The target is a thioesterase domain-containing protein from Clostridia.

Target sequence: MKAINGGIDKKLFEELLKINRSTNFHQLIGVHVAELGKGYAVTKMEIEEKHLNPFGIAHGGVLFSLMDITMGMAARTVGKQVVTLEMNINYVSPANLVDKVKAIGKIVHAGNKTTVAVCEAYTEEGRLLAVARETFFNM

Starting nanobody, numbered sequentially along its chain: QVQLQESGGGLVQAGGSLRLSCVASGRTSNLFPSVWFRQAPGKERKFVAAISDGRTYYAESVKGRFTISRDNAKNTVHLQMNSLKPEDTAVYYCHSIKFGSAKSYWGKGTQVTVSS

Modelled complex:
Amino acid sequence: MKAINGGIDKKLFEELLKINRSTNFHQLIGVHVAELGKGYAVTKMEIEEKHLNPFGIAHGGVLFSLMDITMGMAARTVGKQVVTLEMNINYVSPANLVDKVKAIGKIVHAGNKTTVAVCEAYTEEGRLLAVARETFFNM
Amino acid sequence: QVQLQESGGGLVQAGGSLRLSCVASGRTSNLFPSVWFRQAPGKERKFVAAISDGRTYYAESVKGRFTISRDNAKNTVHLQMNSLKPEDTAVYYCHSIKFGSAKSYWGKGTQVTVSS
Repeated sequence: MKAINGGIDKKLFEELLKINRSTNFHQLIGVHVAELGKGYAVTKMEIEEKHLNPFGIAHGGVLFSLMDITMGMAARTVGKQVVTLEMNINYVSPANLVDKVKAIGKIVHAGNKTTVAVCEAYTEEGRLLAVARETFFNM
Repeated sequence: QVQLQESGGGLVQAGGSLRLSCVASGRTSNLFPSVWFRQAPGKERKFVAAISDGRTYYAESVKGRFTISRDNAKNTVHLQMNSLKPEDTAVYYCHSIKFGSAKSYWGKGTQVTVSS
């Protein structure tokens, strides 16, 4: 499925898709961009065996990584190049093998020195998996 | 669930104007952003305009001719299209995402036809 450009510069849109495809960690997790627009990003992935913790559900680090990537992309859509200062996540329900997961990240503050985003992750069926908030330093 | 319904399309002569509306109904809290796309026959859907947190954004091809606005009291987004050209002929779709589910919503579209 082709990613949707919801109104960012075409060159930036294509750059962010290329960065995602070329970043080894993003490909290790299996992150795909679904949509990018001003102040938001939507990503998706599927839970595979490599993602599972010892109890047979997705490792918490997997959703953390998906949501961190998603909020970072949202920051890029408003012109911020960022590094993580702090991220908080609450896991609400488990992600299971073969679950299709979507994350939606939204910028809530885009300041001179910091950017703050929120993110929620869901199964394709709409079950809430996790909620997150992230503060970035702007480079 | 959320339903998006476009209206206001039609046939207009080049240089004319149309005003499109997109009404959101159902469980409409946390819809973000509001985006107009258009699709000409045989072409991909293309971004036209967006409104997000009071800010507006436009495709280069429509800047200065189209204005997007939002009426929060009526859960309605408008696209005022002035100085219409035959290349604006397309089905116009409104689009939004519900933050509470990450689900993507699209209207069924409204046809705009601009004759020369």

Every structure and outcome described here came from computation, and none was confirmed by experiment.

## Trial 1: F32E+I97V+S101R

In the starting nanobody, F32 in CDR1 rested against target Y40 and K106. In CDR3, I97 contacted target E35, Y40 and I104, while S101 grazed target Y122. Predicted binding was far weaker, and the variant could not be placed reliably on the target. Trading an aromatic ring for a charge while shortening its neighbor at Y40 may have removed too much nonpolar contact.

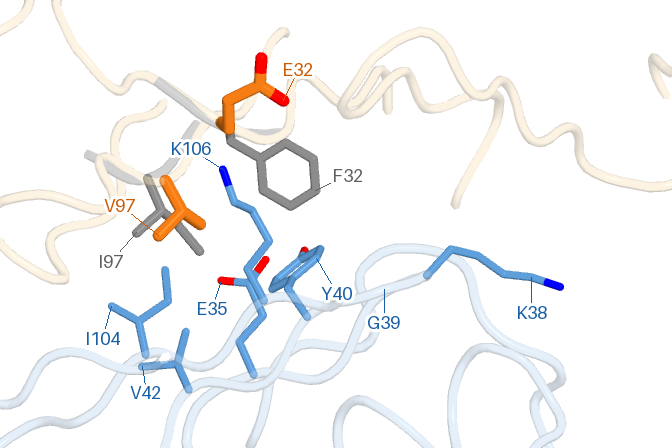
I97V+F32E near target E35, Y40, I104 and K106, with old side chains in gray, new ones in orange and target residues in blue. These views use one predicted model apiece and draw its polar contacts as dashes; the text follows the consensus of the predictions, so the two can differ.

## Trial 2: V35P+A50L+F99G

Binder V35 and A50 lightly touched target G6, with V35 also reaching Y40. F99 in CDR3 lay against target I104, K106, V118 and E120, and its backbone hydrogen-bonded to Y122. The calculation strongly disfavored this variant and gave no dependable pose. Losing the ring is a plausible cause, although proline could also have distorted the nanobody's fold.

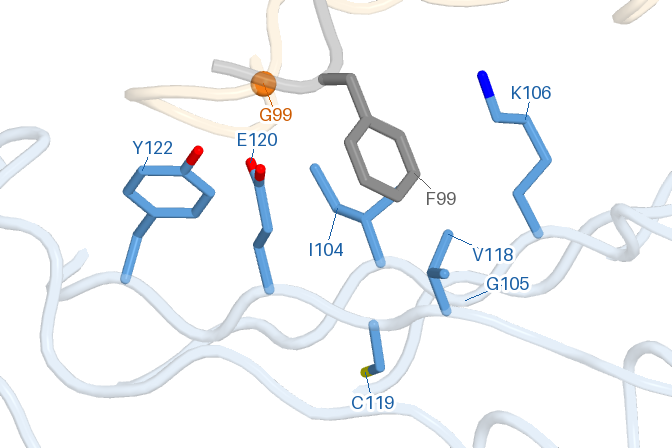
F99G beside target I104, K106, V118, E120 and Y122.

## Trial 3: F32D+I97M+S101L

These mutations again replaced F32 and I97, which shared target Y40, and S101 at the edge of target Y122. The design ranked far lower, with no trustworthy binding geometry. Aspartate is short and charged, so it probably substituted poorly for a phenyl ring, but its effect could not be separated from the others.

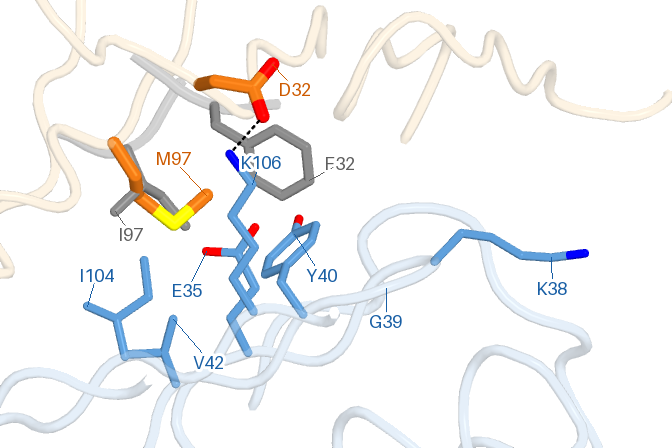
I97M+F32D near target E35, Y40, I104 and K106.

## Trial 4: S101I+A102P

Binder S101 only brushed target Y122, whereas A102 sat against target K102, I104 and Y122. By the model, the variant was much less likely to bind, and its placement was uncertain. Proline restricts the backbone and lacks an amide hydrogen, so it may have disturbed the shape of CDR3, as might the branched isoleucine beside it.

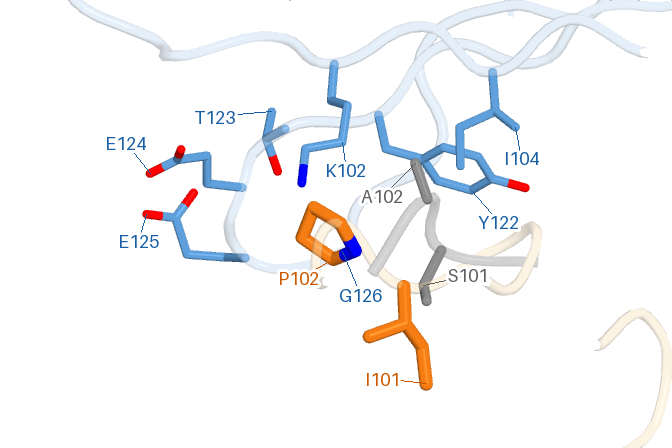
A102P+S101I near target K102, I104 and Y122.

## Trial 5: I97V+K103T

Binder I97 contacted target E35, Y40 and I104, and K103 skimmed the target loop from E124 to G126. This pair was predicted to bind far worse, leaving the starting nanobody as the working design. No reliable complex emerged. Valine may have been too short for the site, or removing lysine may have cost attraction to the acidic loop.

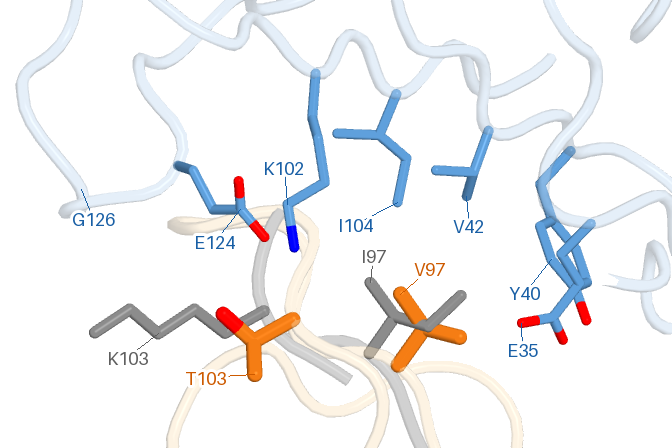
I97V+K103T with target E35, Y40, I104, E124 and G126.

## Trial 6: R55E+I97L

R55 in CDR2 had no consistent partner, while I97 lay among target E35, Y40 and I104. Predicted binding was stronger, and both mutations entered the working design. L97 now met target Y40 and V42. Backbone hydrogen bonds appeared from binder G100 to target E120 and from binder A102 to target K102, although A102 lost its contact with target I104.

Leucine keeps the nonpolar bulk of isoleucine but branches farther from the backbone, which may have let CDR3 settle better. E55 had no steady contact here, though its charge could have helped near the target's lysines.

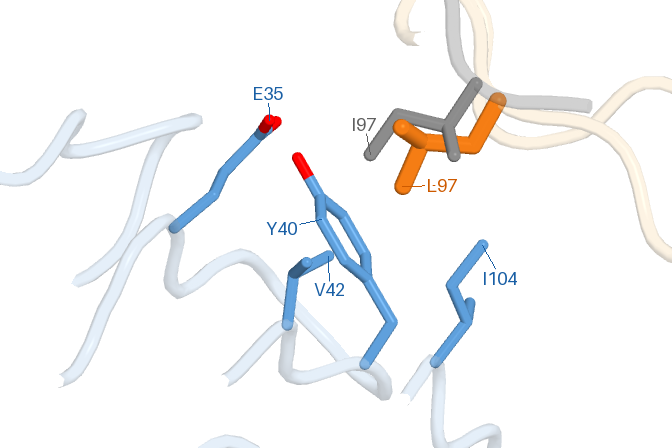
I97L among target E35, Y40, V42 and I104.

## Trial 7: D53G+Y57S+S104D

In CDR2, D53 grazed target K106 and Y57 leaned on target K38. In CDR3, S104 hydrogen-bonded to target K102. The combination ranked higher and became the working design. D104 formed a salt bridge with target K102, S57 hydrogen-bonded to the backbone of target G7, and G53 made no lasting contact. A carboxylate complements lysine's positive charge, and a small hydroxyl side chain can approach an exposed backbone closely, so either could have contributed.

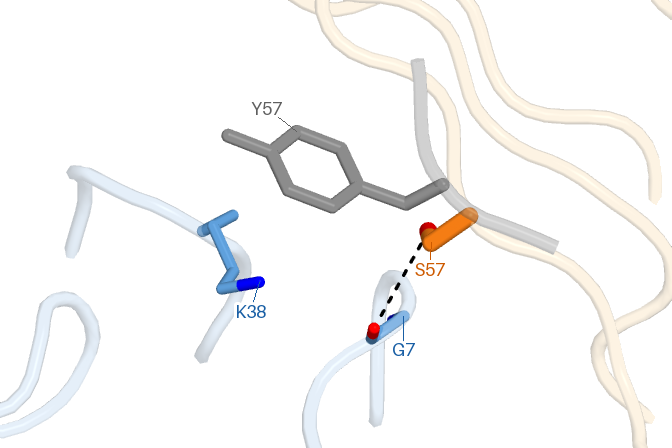
Y57S beside target G7 and K38.

## Trial 8: F99I+G100T

The ring of binder F99 covered target I104, K106, V118 and E120, and the backbone of G100 hydrogen-bonded to target E120 and Y122. Predicted binding became much weaker. Both new residues made backbone hydrogen bonds to target Y122, but the ring's contacts and the bond to E120 were gone. Binder L97 and A102 gained contact with target I104, which apparently did not compensate. Isoleucine probably could not span the surface that a flat ring had covered.

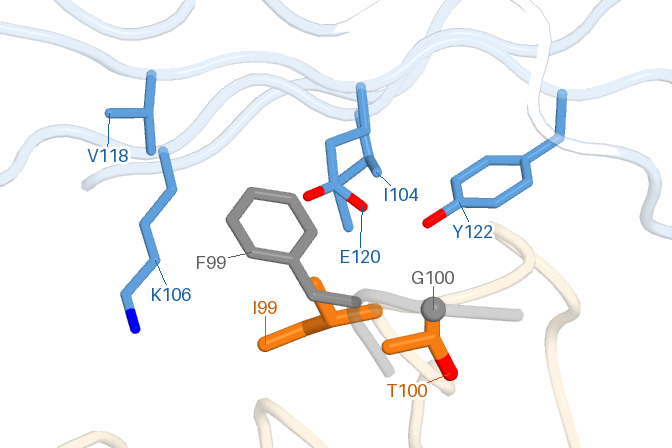
F99I+G100T against target I104, K106, V118, E120 and Y122.

## Trial 9: V35I+L97I+A102T

Binder V35 lightly touched target G6 and Y40, and L97 contacted target Y40 and V42. A102 rested on target Y122 and made a backbone hydrogen bond to target K102. The calculation disfavored the variant. I35 pressed against target G6, I97 recovered its original partners, and T102 added target E124. These added contacts do not explain the decline, though it fits the idea that leucine suited position 97 better.

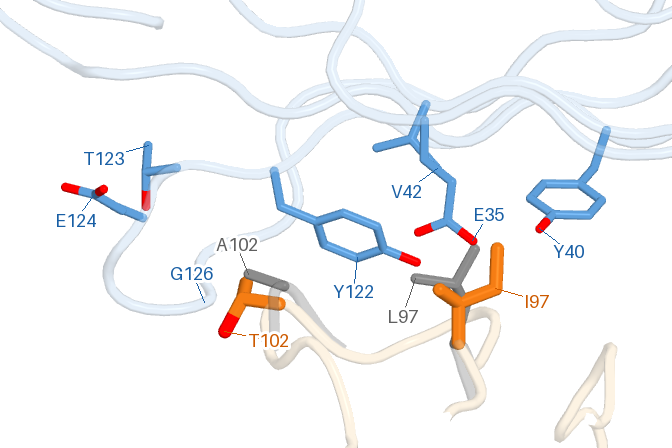
A102T+L97I with target E35, Y40, Y122 and E124.

## Trial 10: P33I+E55D+S101F

P33 in CDR1 sat against target Y40. Binder E55 was in marginal contact with target K38, as was S101 with target I104 and Y122. The result ranked far below the working design. I33 still reached target Y40, but binder F32 no longer did, and binder D104 came close to the like-charged target E35. D55 had no steady partner, and F101 remained peripheral. Proline may have been holding CDR1 in a shape that presented F32 properly.

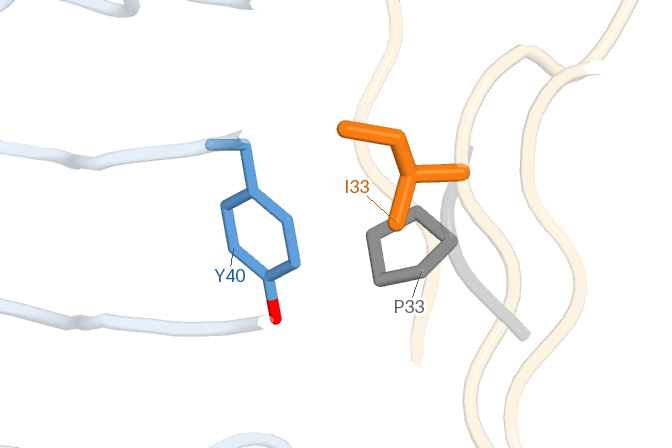
P33I next to target Y40.

## Trial 11: T56I

T56 in CDR2 made no consistent contact with the target. The variant was predicted to bind better, and the mutation joined the working design. I56 had no steady partner either, but binder S52 now lay against target K38 and hydrogen-bonded to its backbone. The benefit was therefore probably indirect, with isoleucine adjusting how CDR2 sat.

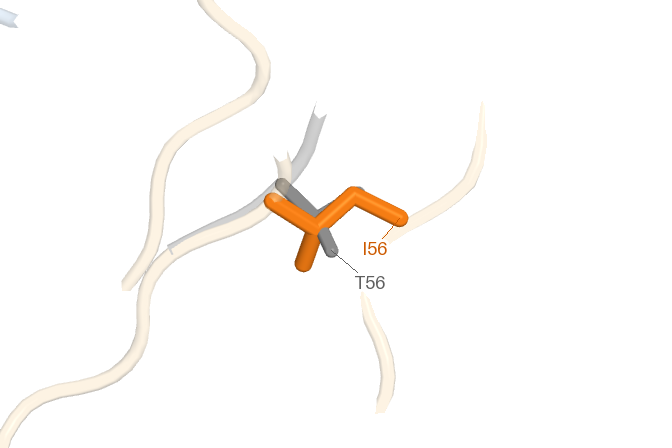
T56I, with no target residue close enough to be drawn.

## Trial 12: P33G+G100L

Binder P33 contacted target Y40, and G100 made backbone hydrogen bonds to target E120 and Y122. The model judged this variant far less likely to bind. G33 scarcely reached target Y40, while L100 kept both bonds and binder V35 gained contact with target G6. Glycine probably cost CDR1 both contact surface and rigidity, though leucine at 100 may have added strain of its own.

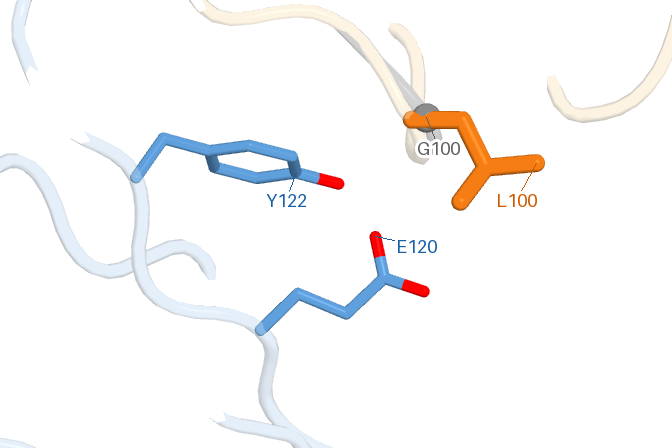
G100L beside target E120 and Y122.

## Trial 13: F99H+G100L+A102V

These mutations all fell in CDR3, where F99 covered the patch around target I104 and V118, G100 bonded to target E120 and Y122, and A102 met target K102 and Y122. Predicted binding was far weaker, with no credible pose to inspect. A more polar ring and added bulk at two small positions may together have spoiled a close fit.

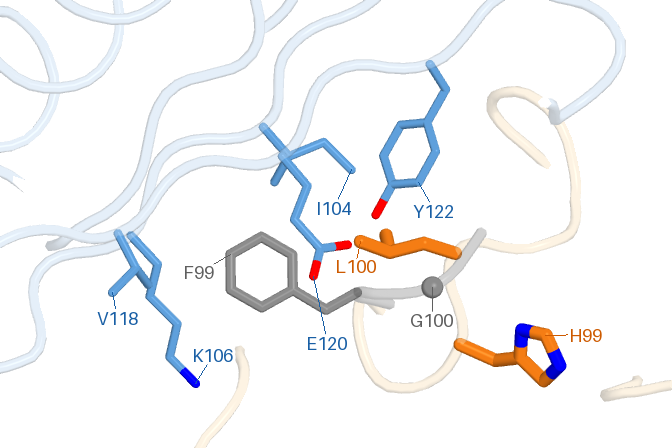
F99H+G100L, with the variant laid onto the earlier design's pose, near target I104, K106, V118, E120 and Y122.

## Trial 14: G100R

Here the only residue changed was G100, whose backbone bonded to target E120 and Y122. The design ranked lower. R100 preserved both hydrogen bonds, so the contacts offer no explanation. Glycine can adopt backbone angles that are costly for other residues, and a need for that freedom would also fit the losses in variants carrying threonine or leucine here.

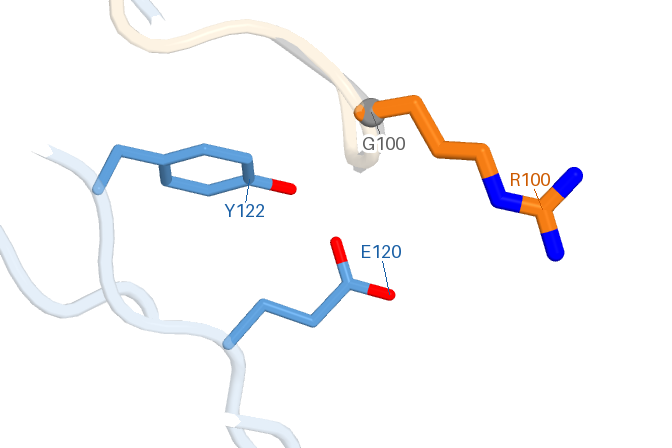
G100R beside target E120 and Y122.

## Trial 15: F32E+L97S

In the working design, F32 lay against target Y40, I104 and K106, and L97 also touched Y40. The pair was heavily disfavored by the calculation, which found no convincing placement. Both mutations put polar groups where nonpolar side chains had covered the target's tyrosine, probably dismantling that hydrophobic cluster.

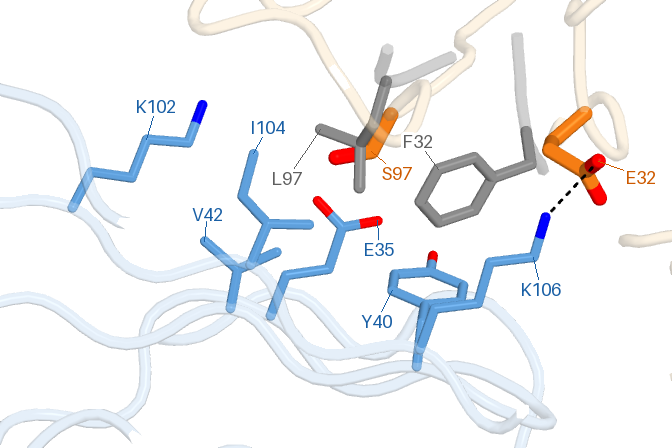
L97S+F32E around target Y40, V42, I104 and K106.

## Trial 16: D104F

Binder D104 formed a salt bridge with target K102. With phenylalanine there, the nanobody was predicted to bind far worse. The ring reached target I4, A34, E35, V42 and K102, and binder A102 regained target I104. However, the salt bridge disappeared, along with the hydrogen bonds from binder S57 to target G7 and from binder A102 to target K102. Binder S52 also stopped resting against target K38. Losses as far away as CDR2 suggest that the bulky ring shifted the whole nanobody.

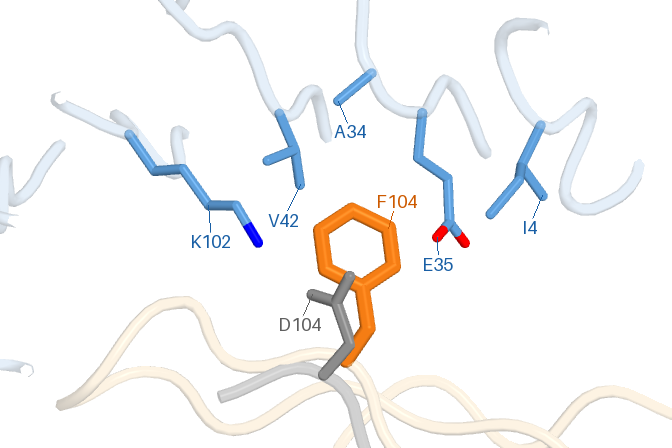
D104F among target I4, A34, E35, V42 and K102.

## The final design

The best design was the working design from trial 11, carrying D53G+R55E+T56I+Y57S+I97L+S104D. It ranked far higher than the starting nanobody, and its interface was predicted with confidence.

Final sequence: QVQLQESGGGLVQAGGSLRLSCVASGRTSNLFPSVWFRQAPGKERKFVAAISGGEISYAESVKGRFTISRDNAKNTVHLQMNSLKPEDTAVYYCHSLKFGSAKDYWGKGTQVTVSS

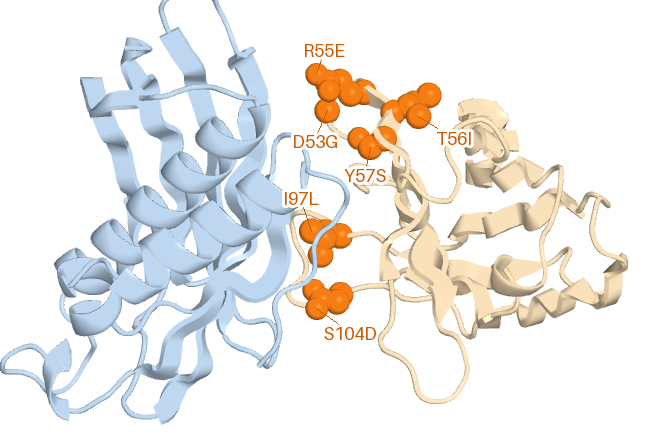
The whole final complex, with the target in pale blue, the binder in pale orange and side chains that differ from the start as orange spheres.

## What this target wants from a binder

The predictions favored nonpolar cover over the target strands bearing Y40, I104, K106 and V118. The binder supplied it with aromatic rings at 32 and 99, proline at 33 and leucine at 97. Small residues at binder 100 and 102, glycine and alanine, accompanied backbone hydrogen bonds to target E120, Y122 and K102. Of these positions, only 100 was changed alone, so the other preferences are less certain.

Around that center, the favored design paired acids with lysines: binder D104 with target K102, E44 with target K2 and, in the final complex, E55 with target K38. Binder serines 52 and 57 bonded to the target backbone at K38 and G7, and isoleucine at 56 seemed to help indirectly. Binder H95 hydrogen-bonded to target E35, while framework F37, F47 and W106 covered the target loop at I4, G6 and G7, though none of these four was varied.

The calculation disfavored variants that put an acid at binder 32, replaced P33 or F99, shortened residue 97, enlarged G100 or A102, or exchanged the acid at 104 for a bulky ring. Extra contacts did not improve predicted binding when they came at the expense of the salt bridge and hydrogen bonds already in place.